Scientist: The target is the DED domain of human caspase-10: SFREKLLIIDSNLGVQDVENLKFLCIGLVPNKKLEKSSSASDVFEHLLAEDLLSEEDPFFLAELLYIIRQKKLLQHLNC

The starting antibody Fv, heavy and light: VH: QVQLVQSGAEVKKPGASVKVSCKASGYTFTNYAIHWVRQAPGQGLEWVGWIDPGKDLEFYAQKFRGRVTMTRDTSISTAYMELSRLRSDDTAVYYCARQDPSLEKESNYLDPWGRGTLVTVSS VL: QAVLTQPPSVSGAPGQRVTISCTGSSSKRGAVYSIHWYQQLPGTAPKLLIYENNKRPSGVPDRFSGSKSGTSASLAITGLQAEDEADYYCQSKLGRSLAFVFGGGTQLTVL

Computed backbone of the complex, before any changes:
Amino acid sequence: SFREKLLIIDSNLGVQDVENLKFLCIGLVPNKKLEKSSSASDVFEHLLAEDLLSEEDPFFLAELLYIIRQKKLLQHLNC
Amino acid sequence: QVQLVQSGAEVKKPGASVKVSCKASGYTFTNYAIHWVRQAPGQGLEWVGWIDPGKDLEFYAQKFRGRVTMTRDTSISTAYMELSRLRSDDTAVYYCARQDPSLEKESNYLDPWGRGTLVTVSS
Amino acid sequence: QAVLTQPPSVSGAPGQRVTISCTGSSSKRGAVYSIHWYQQLPGTAPKLLIYENNKRPSGVPDRFSGSKSGTSASLAITGLQAEDEADYYCQSKLGRSLAFVFGGGTQLTVL
Repeated sequence: SFREKLLIIDSNLGVQDVENLKFLCIGLVPNKKLEKSSSASDVFEHLLAEDLLSEEDPFFLAELLYIIRQKKLLQHLNC
Repeated sequence: QVQLVQSGAEVKKPGASVKVSCKASGYTFTNYAIHWVRQAPGQGLEWVGWIDPGKDLEFYAQKFRGRVTMTRDTSISTAYMELSRLRSDDTAVYYCARQDPSLEKESNYLDPWGRGTLVTVSS
Repeated sequence: QAVLTQPPSVSGAPGQRVTISCTGSSSKRGAVYSIHWYQQLPGTAPKLLIYENNKRPSGVPDRFSGSKSGTSASLAITGLQAEDEADYYCQSKLGRSLAFVFGGGTQLTVL
């Protein structure tokens, strides 16, 4: 399922990757929610809630992964 | 006091490259992103991209991808922007400007700005 | 390509109030979409004037104010002075592209 693919992506991201994702999302996800995020899955849930991510529209997450030099993880997304 | 001091004016021919520097002082260089913004004569501001010297990440406007490279030297608190395969319409003043990436503010604004570096591309 | 639209020019007499609009494309609205304003005096670098829609940095007079409603933002200048003659730019960060974008600029003339 799509949620399982997001978990796989999360399992391949470290602490610095999560901090980089949070930085990139400033002004797009409410900052208080970003402050409380400790995993990539937390960030992904916020992207889903803000309609910035869905199974049919994964391009924003793909761009984030590319910027943080994790383009190998794009294989888990339909793009 | 926070300052961004930019390198001096450059005159280049079409096809050449230019590398502009931006030296930061008065703050911890690696805690803030540096943006590059250009302004052609008589025109508005055009965002080129940013580099985060602490996170070692960069992101470029689509128009400049493939021609721009942003780098930094943390030992001298200096950011660089290199633009290659110059054209006459790359003639502009190139500014560096700082972004505070803290989550405590909704901080997608730029402050302070350097004074700009004029790059003239002419045959 | 998302765009921030500003009028190309506005004018006013000394002492009057002027406003400069900044209208975004409709990709997203709400509290996470902030507009910032810069003043560029002739021959100088831009200077931050208003941040986070309506906040003034230290040293900016309170006759400058900003507001935002939906995708539309406004910079207001009251008590217009000759030294306010400048170009004014709004700026934001575009959601899906992560790009920073400036409005086209507004040339303010003080008559």

Where do they meet?

Colleague: All structures and outcomes here are computed, not measured. Numbering is sequential along each chain; antibody residues are marked heavy or light, and the rest are the target's. Heavy CDR-H2 and CDR-H3 cover a hydrophobic patch around Phe23, Leu24, Ile26 and Ile67. Light CDR-L3 reaches Phe60, Leu64 and acidic Asp57.

Scientist: Take heavy p.Lys55Arg and p.Glu106Arg with light p.Gly95Arg. The lysine rests against Asn20 and Phe23, the glutamate grazes Asn31, and the glycine brushes Leu28 and Phe60. What happens?

Colleague: The calculation strongly favors this variant, making it the current lead. In a shifted pose, heavy Arg55 lies against Phe23, while heavy Arg106 hydrogen-bonds to Phe23's backbone and touches Ile26. Light Arg95 bonds to Glu50's backbone and meets Leu52. Added reach and positive charge may suit this partly acidic surface, though no swap is isolated.

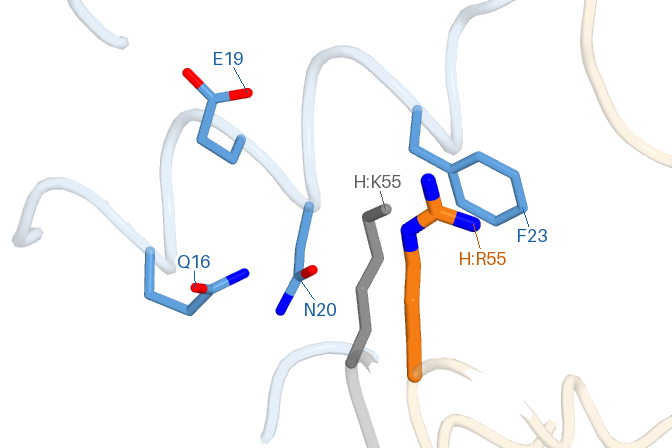
Heavy p.Lys55Arg, old side chain gray and new orange, near target Asn20 and Phe23 in blue. Throughout, dashed lines are the polar contacts of just the one model drawn; the text follows the consensus of the predictions, so the two can differ.

Scientist: What about heavy p.Leu57Gly and p.Pro101Val? The leucine contacts Asn20 and Ile67, the proline Phe23.

Colleague: They are predicted to be very damaging. The pose changes, with the glycine only skimming Tyr66 and Lys71 and the valine finding no lasting partner. Lost hydrophobic bulk or altered loop shape could be responsible.

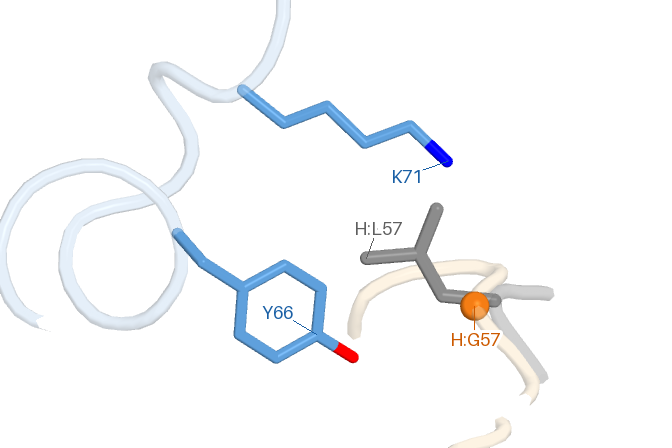
Heavy p.Leu57Gly near target Tyr66 and Lys71, with the old binder overlaid on the new pose.

Scientist: And heavy p.Pro101Ile with light p.Tyr33Leu and p.Leu98Glu? The proline touches Phe23 and the tyrosine Leu28. The leucine contacts Leu24 and Phe60, its backbone bonding to Glu63.

Colleague: This set is strongly disfavored. No reliable pose emerges, so contacts cannot explain it. Plausibly, a carboxylate fits poorly among hydrophobic residues beside Glu63, or the loop needs its proline.

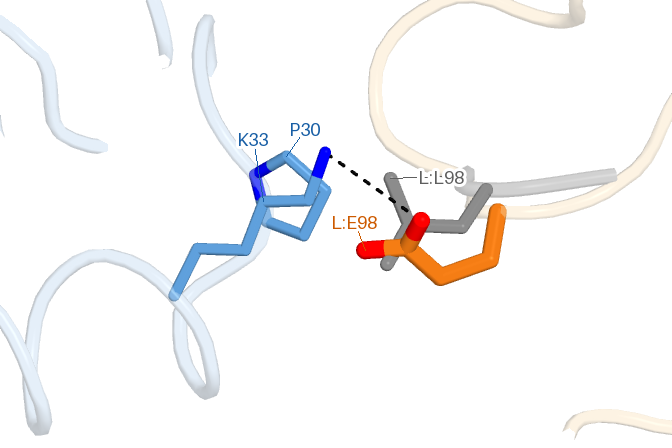
Light p.Leu98Glu near target Pro30 and Lys33, with the old binder overlaid on the new pose.

Scientist: Consider heavy p.Phe29Ser and p.Ser102Gly with light p.Lys93Ser. The phenylalanine has no stable target contact, while the original serine grazes Ile26 and the lysine Leu28.

Colleague: They are predicted to be tolerated, without gain, so the current lead stays. The glycine still brushes Ile26, and neither new serine engages the target. These side chains probably contribute little to the interface.

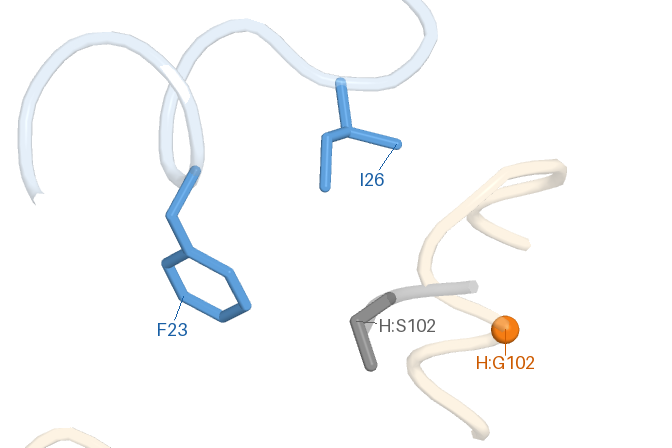
Heavy p.Ser102Gly beside target Phe23 and Ile26.

Scientist: How does light p.Leu98His fare, replacing the leucine on Leu24 and Phe60?

Colleague: The calculation is indifferent, and leucine stays. Histidine keeps those contacts, reaches Leu64 and Ile67, and adds hydrogen bonds to Glu63 and Leu24's backbone. Burying a polar ring may cost what those bonds repay, and light Arg95 and Arg96 also lose their packing against Leu52.

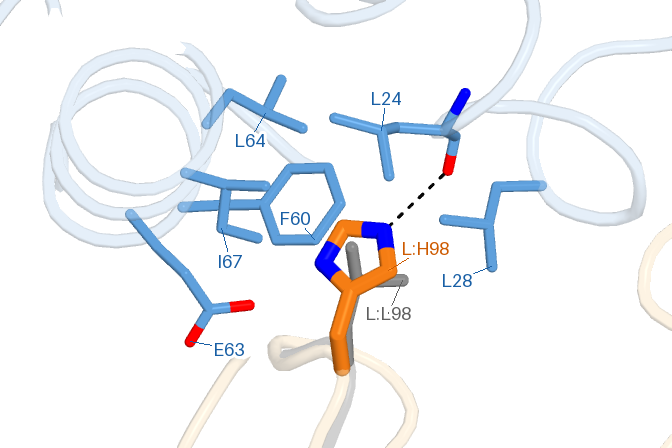
Light p.Leu98His among target Leu24, Phe60, Glu63, Leu64 and Ile67.

Scientist: Heavy Asp56 bonds through its backbone to Arg69. What does heavy p.Asp56Trp do?

Colleague: It comes out neutral and is not kept. The same bond survives, which probably explains why such a different side chain is accepted.

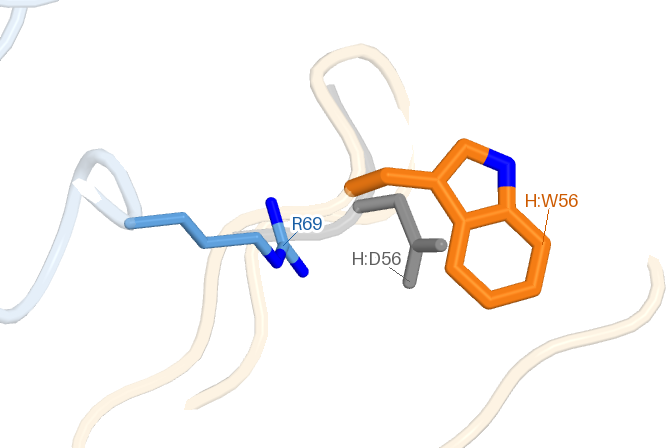
Heavy p.Asp56Trp beside target Arg69.

Scientist: And light p.Ser97Lys, where the serine hydrogen-bonds to Glu63?

Colleague: That swap is predicted to be severely damaging. Lysine loses the bond and merely grazes Phe60, while light Arg95 lets go of Glu50. Despite its complementary charge, lysine seems too long to replace a short, well-placed hydroxyl.

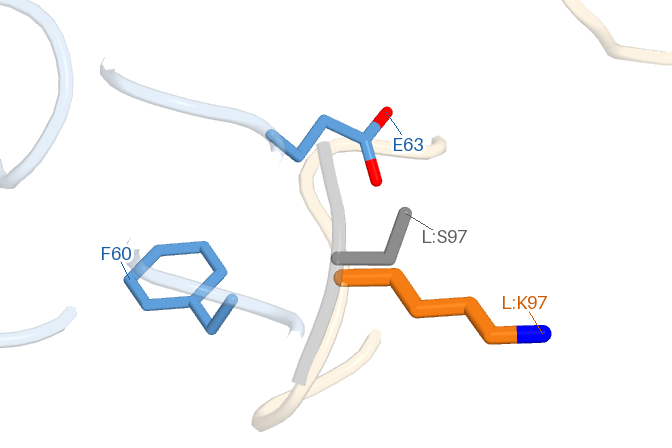
Light p.Ser97Lys near target Phe60 and Glu63.

Scientist: Suppose heavy p.Arg55Lys accompanies light p.Arg96Tyr. The heavy arginine touches Phe23. The light one forms salt bridges with Asp51 and Asp57, bonds to Asp51's backbone and lies against Leu52.

Colleague: The pair is predicted to be tolerated, leaving the current lead in place. Lysine retains Phe23, and tyrosine retains only Leu52. That packing may cushion the loss of charge, while light Lys28 switches its salt bridge from Asp51 to Asp57.

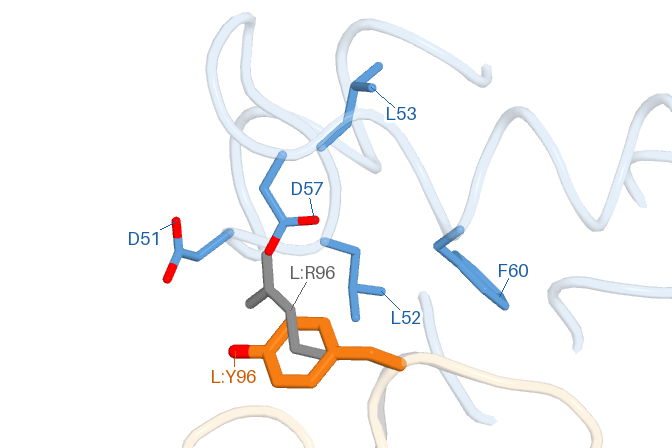
Light p.Arg96Tyr near target Asp51, Leu52 and Asp57.

Scientist: What of heavy p.Phe59Tyr with light p.Lys93Trp? The phenylalanine sits against Glu63 and Ile67, and the lysine skims Leu28.

Colleague: The calculation disfavors them. Tyrosine adds a hydrogen bond to Glu63 and tryptophan settles on Leu28, but light Ser97 and light Tyr33 lose those same partners. The newcomers may simply displace useful contacts.

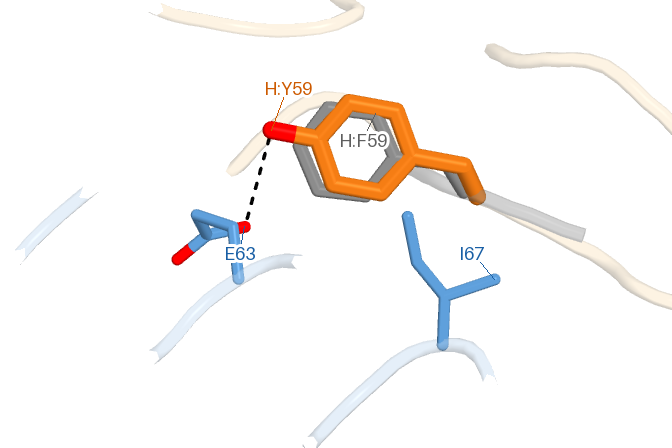
Heavy p.Phe59Tyr beside target Glu63 and Ile67.

Scientist: How about heavy p.Leu57Trp and p.Arg106Leu? The original leucine touches Asn20 and Ile67, the arginine Ile26 and Phe23's backbone.

Colleague: They are neither favored nor disfavored, and are not carried forward. Tryptophan spreads across Asn20, Phe23, Leu24, Ile67 and Ile68 and bonds to Ile67's backbone, whereas heavy Leu106 hardly reaches Ile26. A gain at one position may offset a loss at the other.

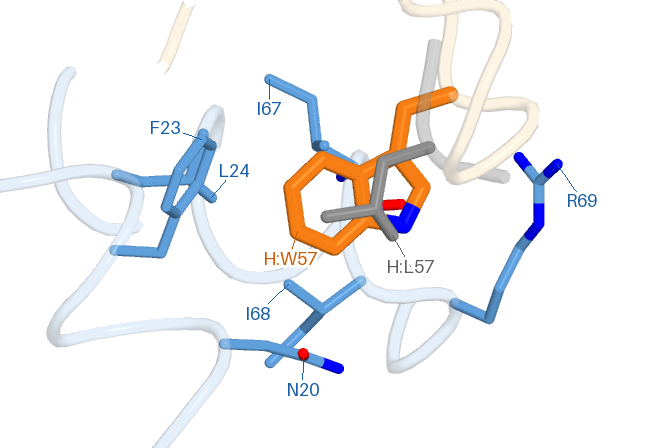
Heavy p.Leu57Trp among target Asn20, Phe23, Leu24, Ile67 and Ile68.

Scientist: And light p.Arg96Ser alone, replacing the arginine on Asp51, Leu52 and Asp57?

Colleague: It is predicted to be damaging. Serine only brushes Leu52 and Phe60. It offers neither arginine's salt bridges nor tyrosine's packing, suggesting this position needs enough reach to supply one or the other.

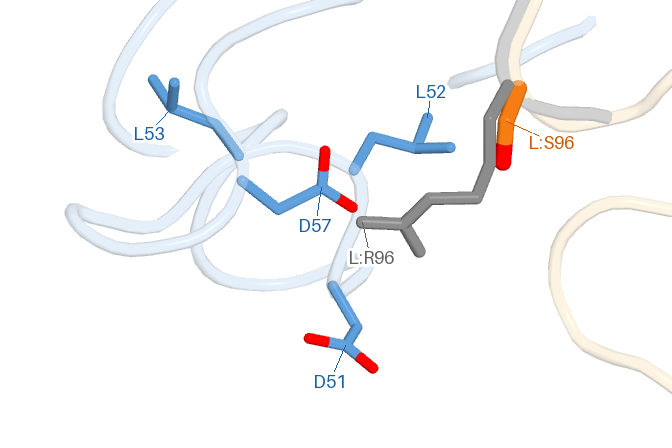
Light p.Arg96Ser near target Asp51, Leu52 and Asp57.

Scientist: Take heavy p.Leu103Arg with light p.Leu98Gln. The heavy leucine grazes Ile26, and the light one contacts Leu24, Phe60 and Glu63. What follows?

Colleague: This variant is predicted to be advantageous and becomes the current lead. Glutamine bonds to Leu24's backbone, lies against Phe60, Leu64 and Ile67, and keeps its backbone bond to Glu63. Arginine only skims Ile26 and Asn31. The flexible amide looks the likelier contributor, but histidine makes similar contacts without benefit, so credit remains uncertain.

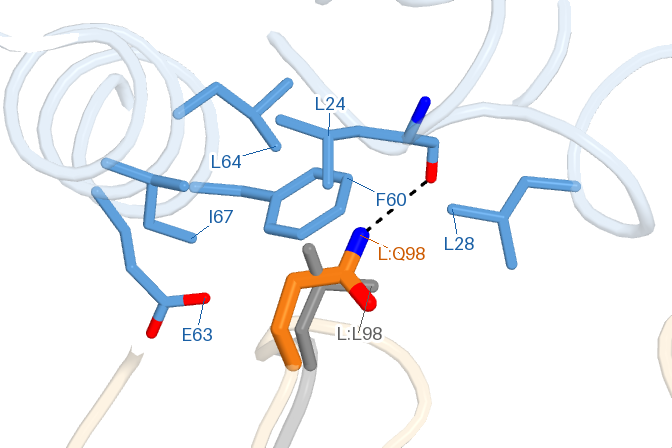
Light p.Leu98Gln among target Leu24, Phe60, Glu63, Leu64 and Ile67.

Scientist: What about heavy p.Arg55Leu, p.Leu57Ser and p.Lys105Thr? The arginine now bonds to Asn20 and touches Phe23, the leucine meets Asn20 and Ile67, and the lysine has no lasting partner.

Colleague: The calculation strongly disfavors the trio and gives no dependable pose to interpret. Both variants that shrink heavy Leu57 fare badly, hinting that bulk matters there, though both include other swaps.

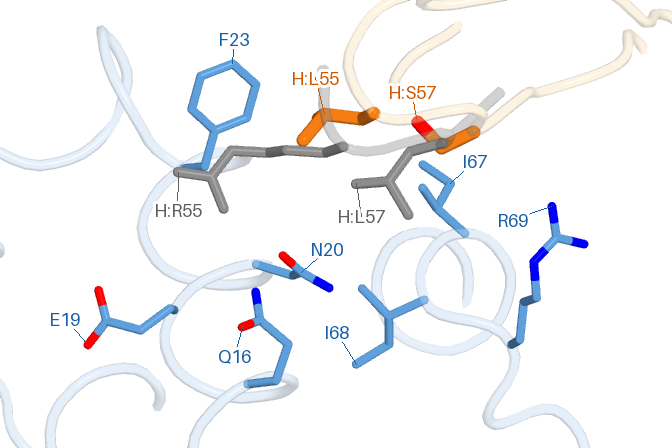
Heavy p.Arg55Leu and p.Leu57Ser near target Asn20, Phe23 and Ile67.

Scientist: And light p.Tyr33Leu by itself, where the tyrosine rests on Leu28?

Colleague: It is favored and joins the current lead. Leucine also rests on Leu28, so the contacts do not explain the gain; a smaller aliphatic group may fit more comfortably. Its earlier appearance in a disfavored trio shows how companions can mask a useful swap.

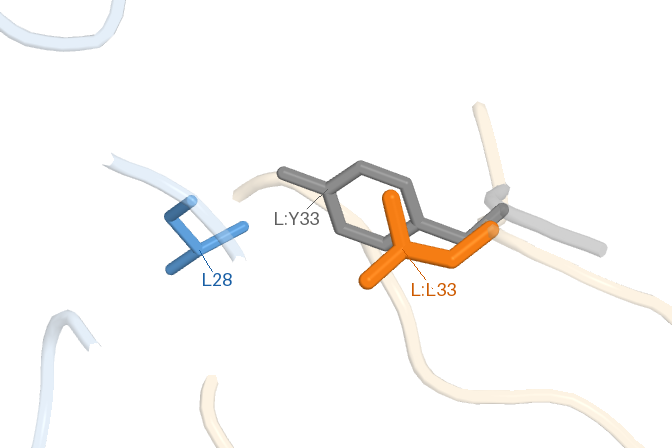
Light p.Tyr33Leu beside target Leu28.

Scientist: Heavy Gly54 makes no persistent target contact. What does heavy p.Gly54Asn change?

Colleague: The prediction is essentially unchanged, and glycine stays. Asparagine does not engage the target either, presumably lying too far away.

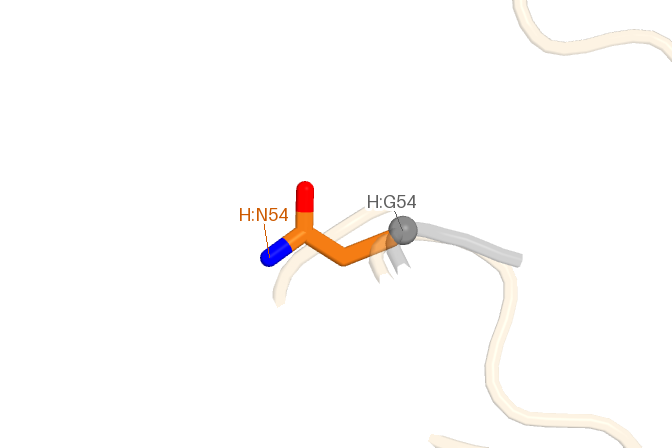
Heavy p.Gly54Asn, with no target residue close enough to draw.

Scientist: Consider heavy p.Arg106Tyr and p.Leu110Phe with light p.Arg96Tyr. The heavy arginine contacts Phe23 and Ile26, the leucine has no regular target partner, and the light arginine pairs with Asp51 and Asp57.

Colleague: Together they are predicted to be tolerated, but the current lead holds. Heavy Tyr106 lies against Ile26 and Gly27, light Tyr96 meets Leu52, and the phenylalanine stays unengaged. Aromatic packing and a new salt bridge from heavy Arg103 to Glu35 may compensate for the lost polar bonds.

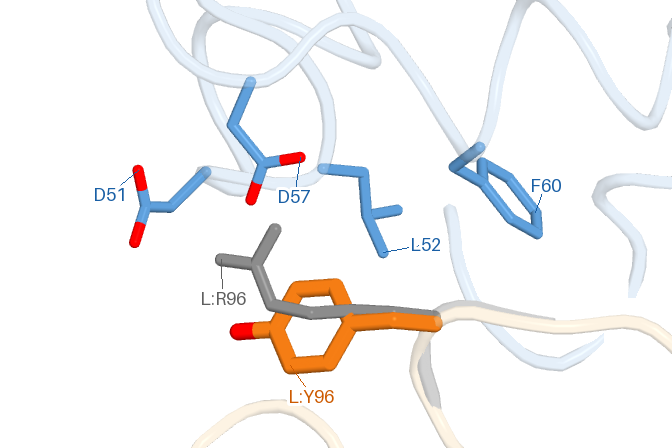
Light p.Arg96Tyr beside target Asp51, Leu52, Asp57 and Phe60.

Scientist: And light p.Arg96His with light p.Ser97Tyr? The arginine pairs with Asp51 and Asp57, and the serine bonds to Glu63.

Colleague: The calculation disfavors this pair. Histidine rests on Leu52 and tyrosine on Glu63, without the old polar bonds, and light Gln98 loses its bond to Leu24. Since an aromatic residue is tolerated at light 96, replacing the serine is the likelier cause.

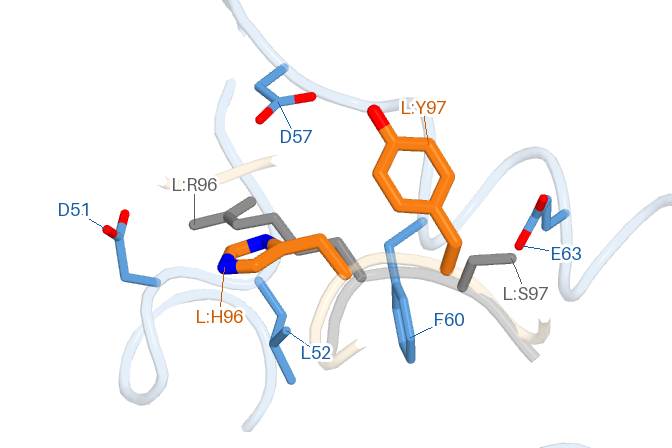
Light p.Arg96His and p.Ser97Tyr near target Asp51, Leu52, Asp57 and Glu63.

Scientist: Which design is best overall?

Colleague: The one carrying heavy p.Lys55Arg, p.Leu103Arg and p.Glu106Arg with light p.Tyr33Leu, p.Gly95Arg and p.Leu98Gln. It is strongly favored over the start, with a confidently predicted interface.

Its sequence is: VH: QVQLVQSGAEVKKPGASVKVSCKASGYTFTNYAIHWVRQAPGQGLEWVGWIDPGRDLEFYAQKFRGRVTMTRDTSISTAYMELSRLRSDDTAVYYCARQDPSREKRSNYLDPWGRGTLVTVSS VL: QAVLTQPPSVSGAPGQRVTISCTGSSSKRGAVLSIHWYQQLPGTAPKLLIYENNKRPSGVPDRFSGSKSGTSASLAITGLQAEDEADYYCQSKLRRSQAFVFGGGTQLTVL

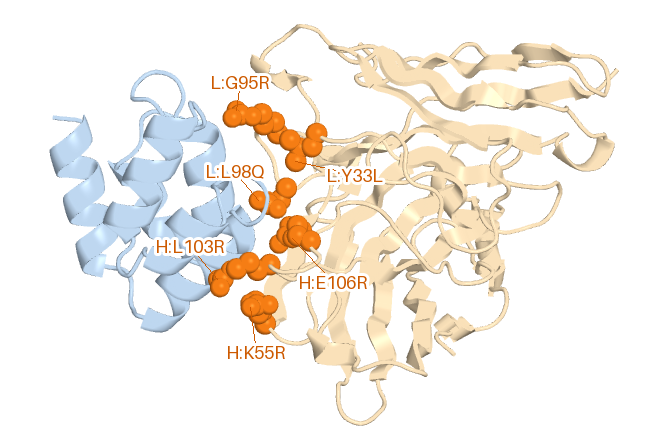
The whole final complex, target pale blue and binder pale orange, with side chains that differ from the start as orange spheres.

Scientist: So what does this target want from a binder?

Colleague: The predictions favor hydrophobic cover over Phe23, Leu24 and Ile67, supplied by heavy Trp50, Leu57, Phe59 and Pro101, plus light Leu33 on Leu28. Around that center they favor long, positive side chains: heavy Arg55 and Arg106 by Phe23, and light Lys28, Arg29, Arg95 and Arg96 along Glu50, Asp51 and Asp57. Heavy Glu58 pairs with Arg69.

In CDR-L3, they favor reach at light 96, a small hydroxyl at light 97 for Glu63, and an uncharged residue such as glutamine at light 98, which both packs and bonds to backbone. They disfavor serine at light 96 and bulk at light 97. Less certainly, because these swaps come in combinations, they argue against shrinking heavy Leu57, replacing heavy Pro101 or putting an acid at light 98.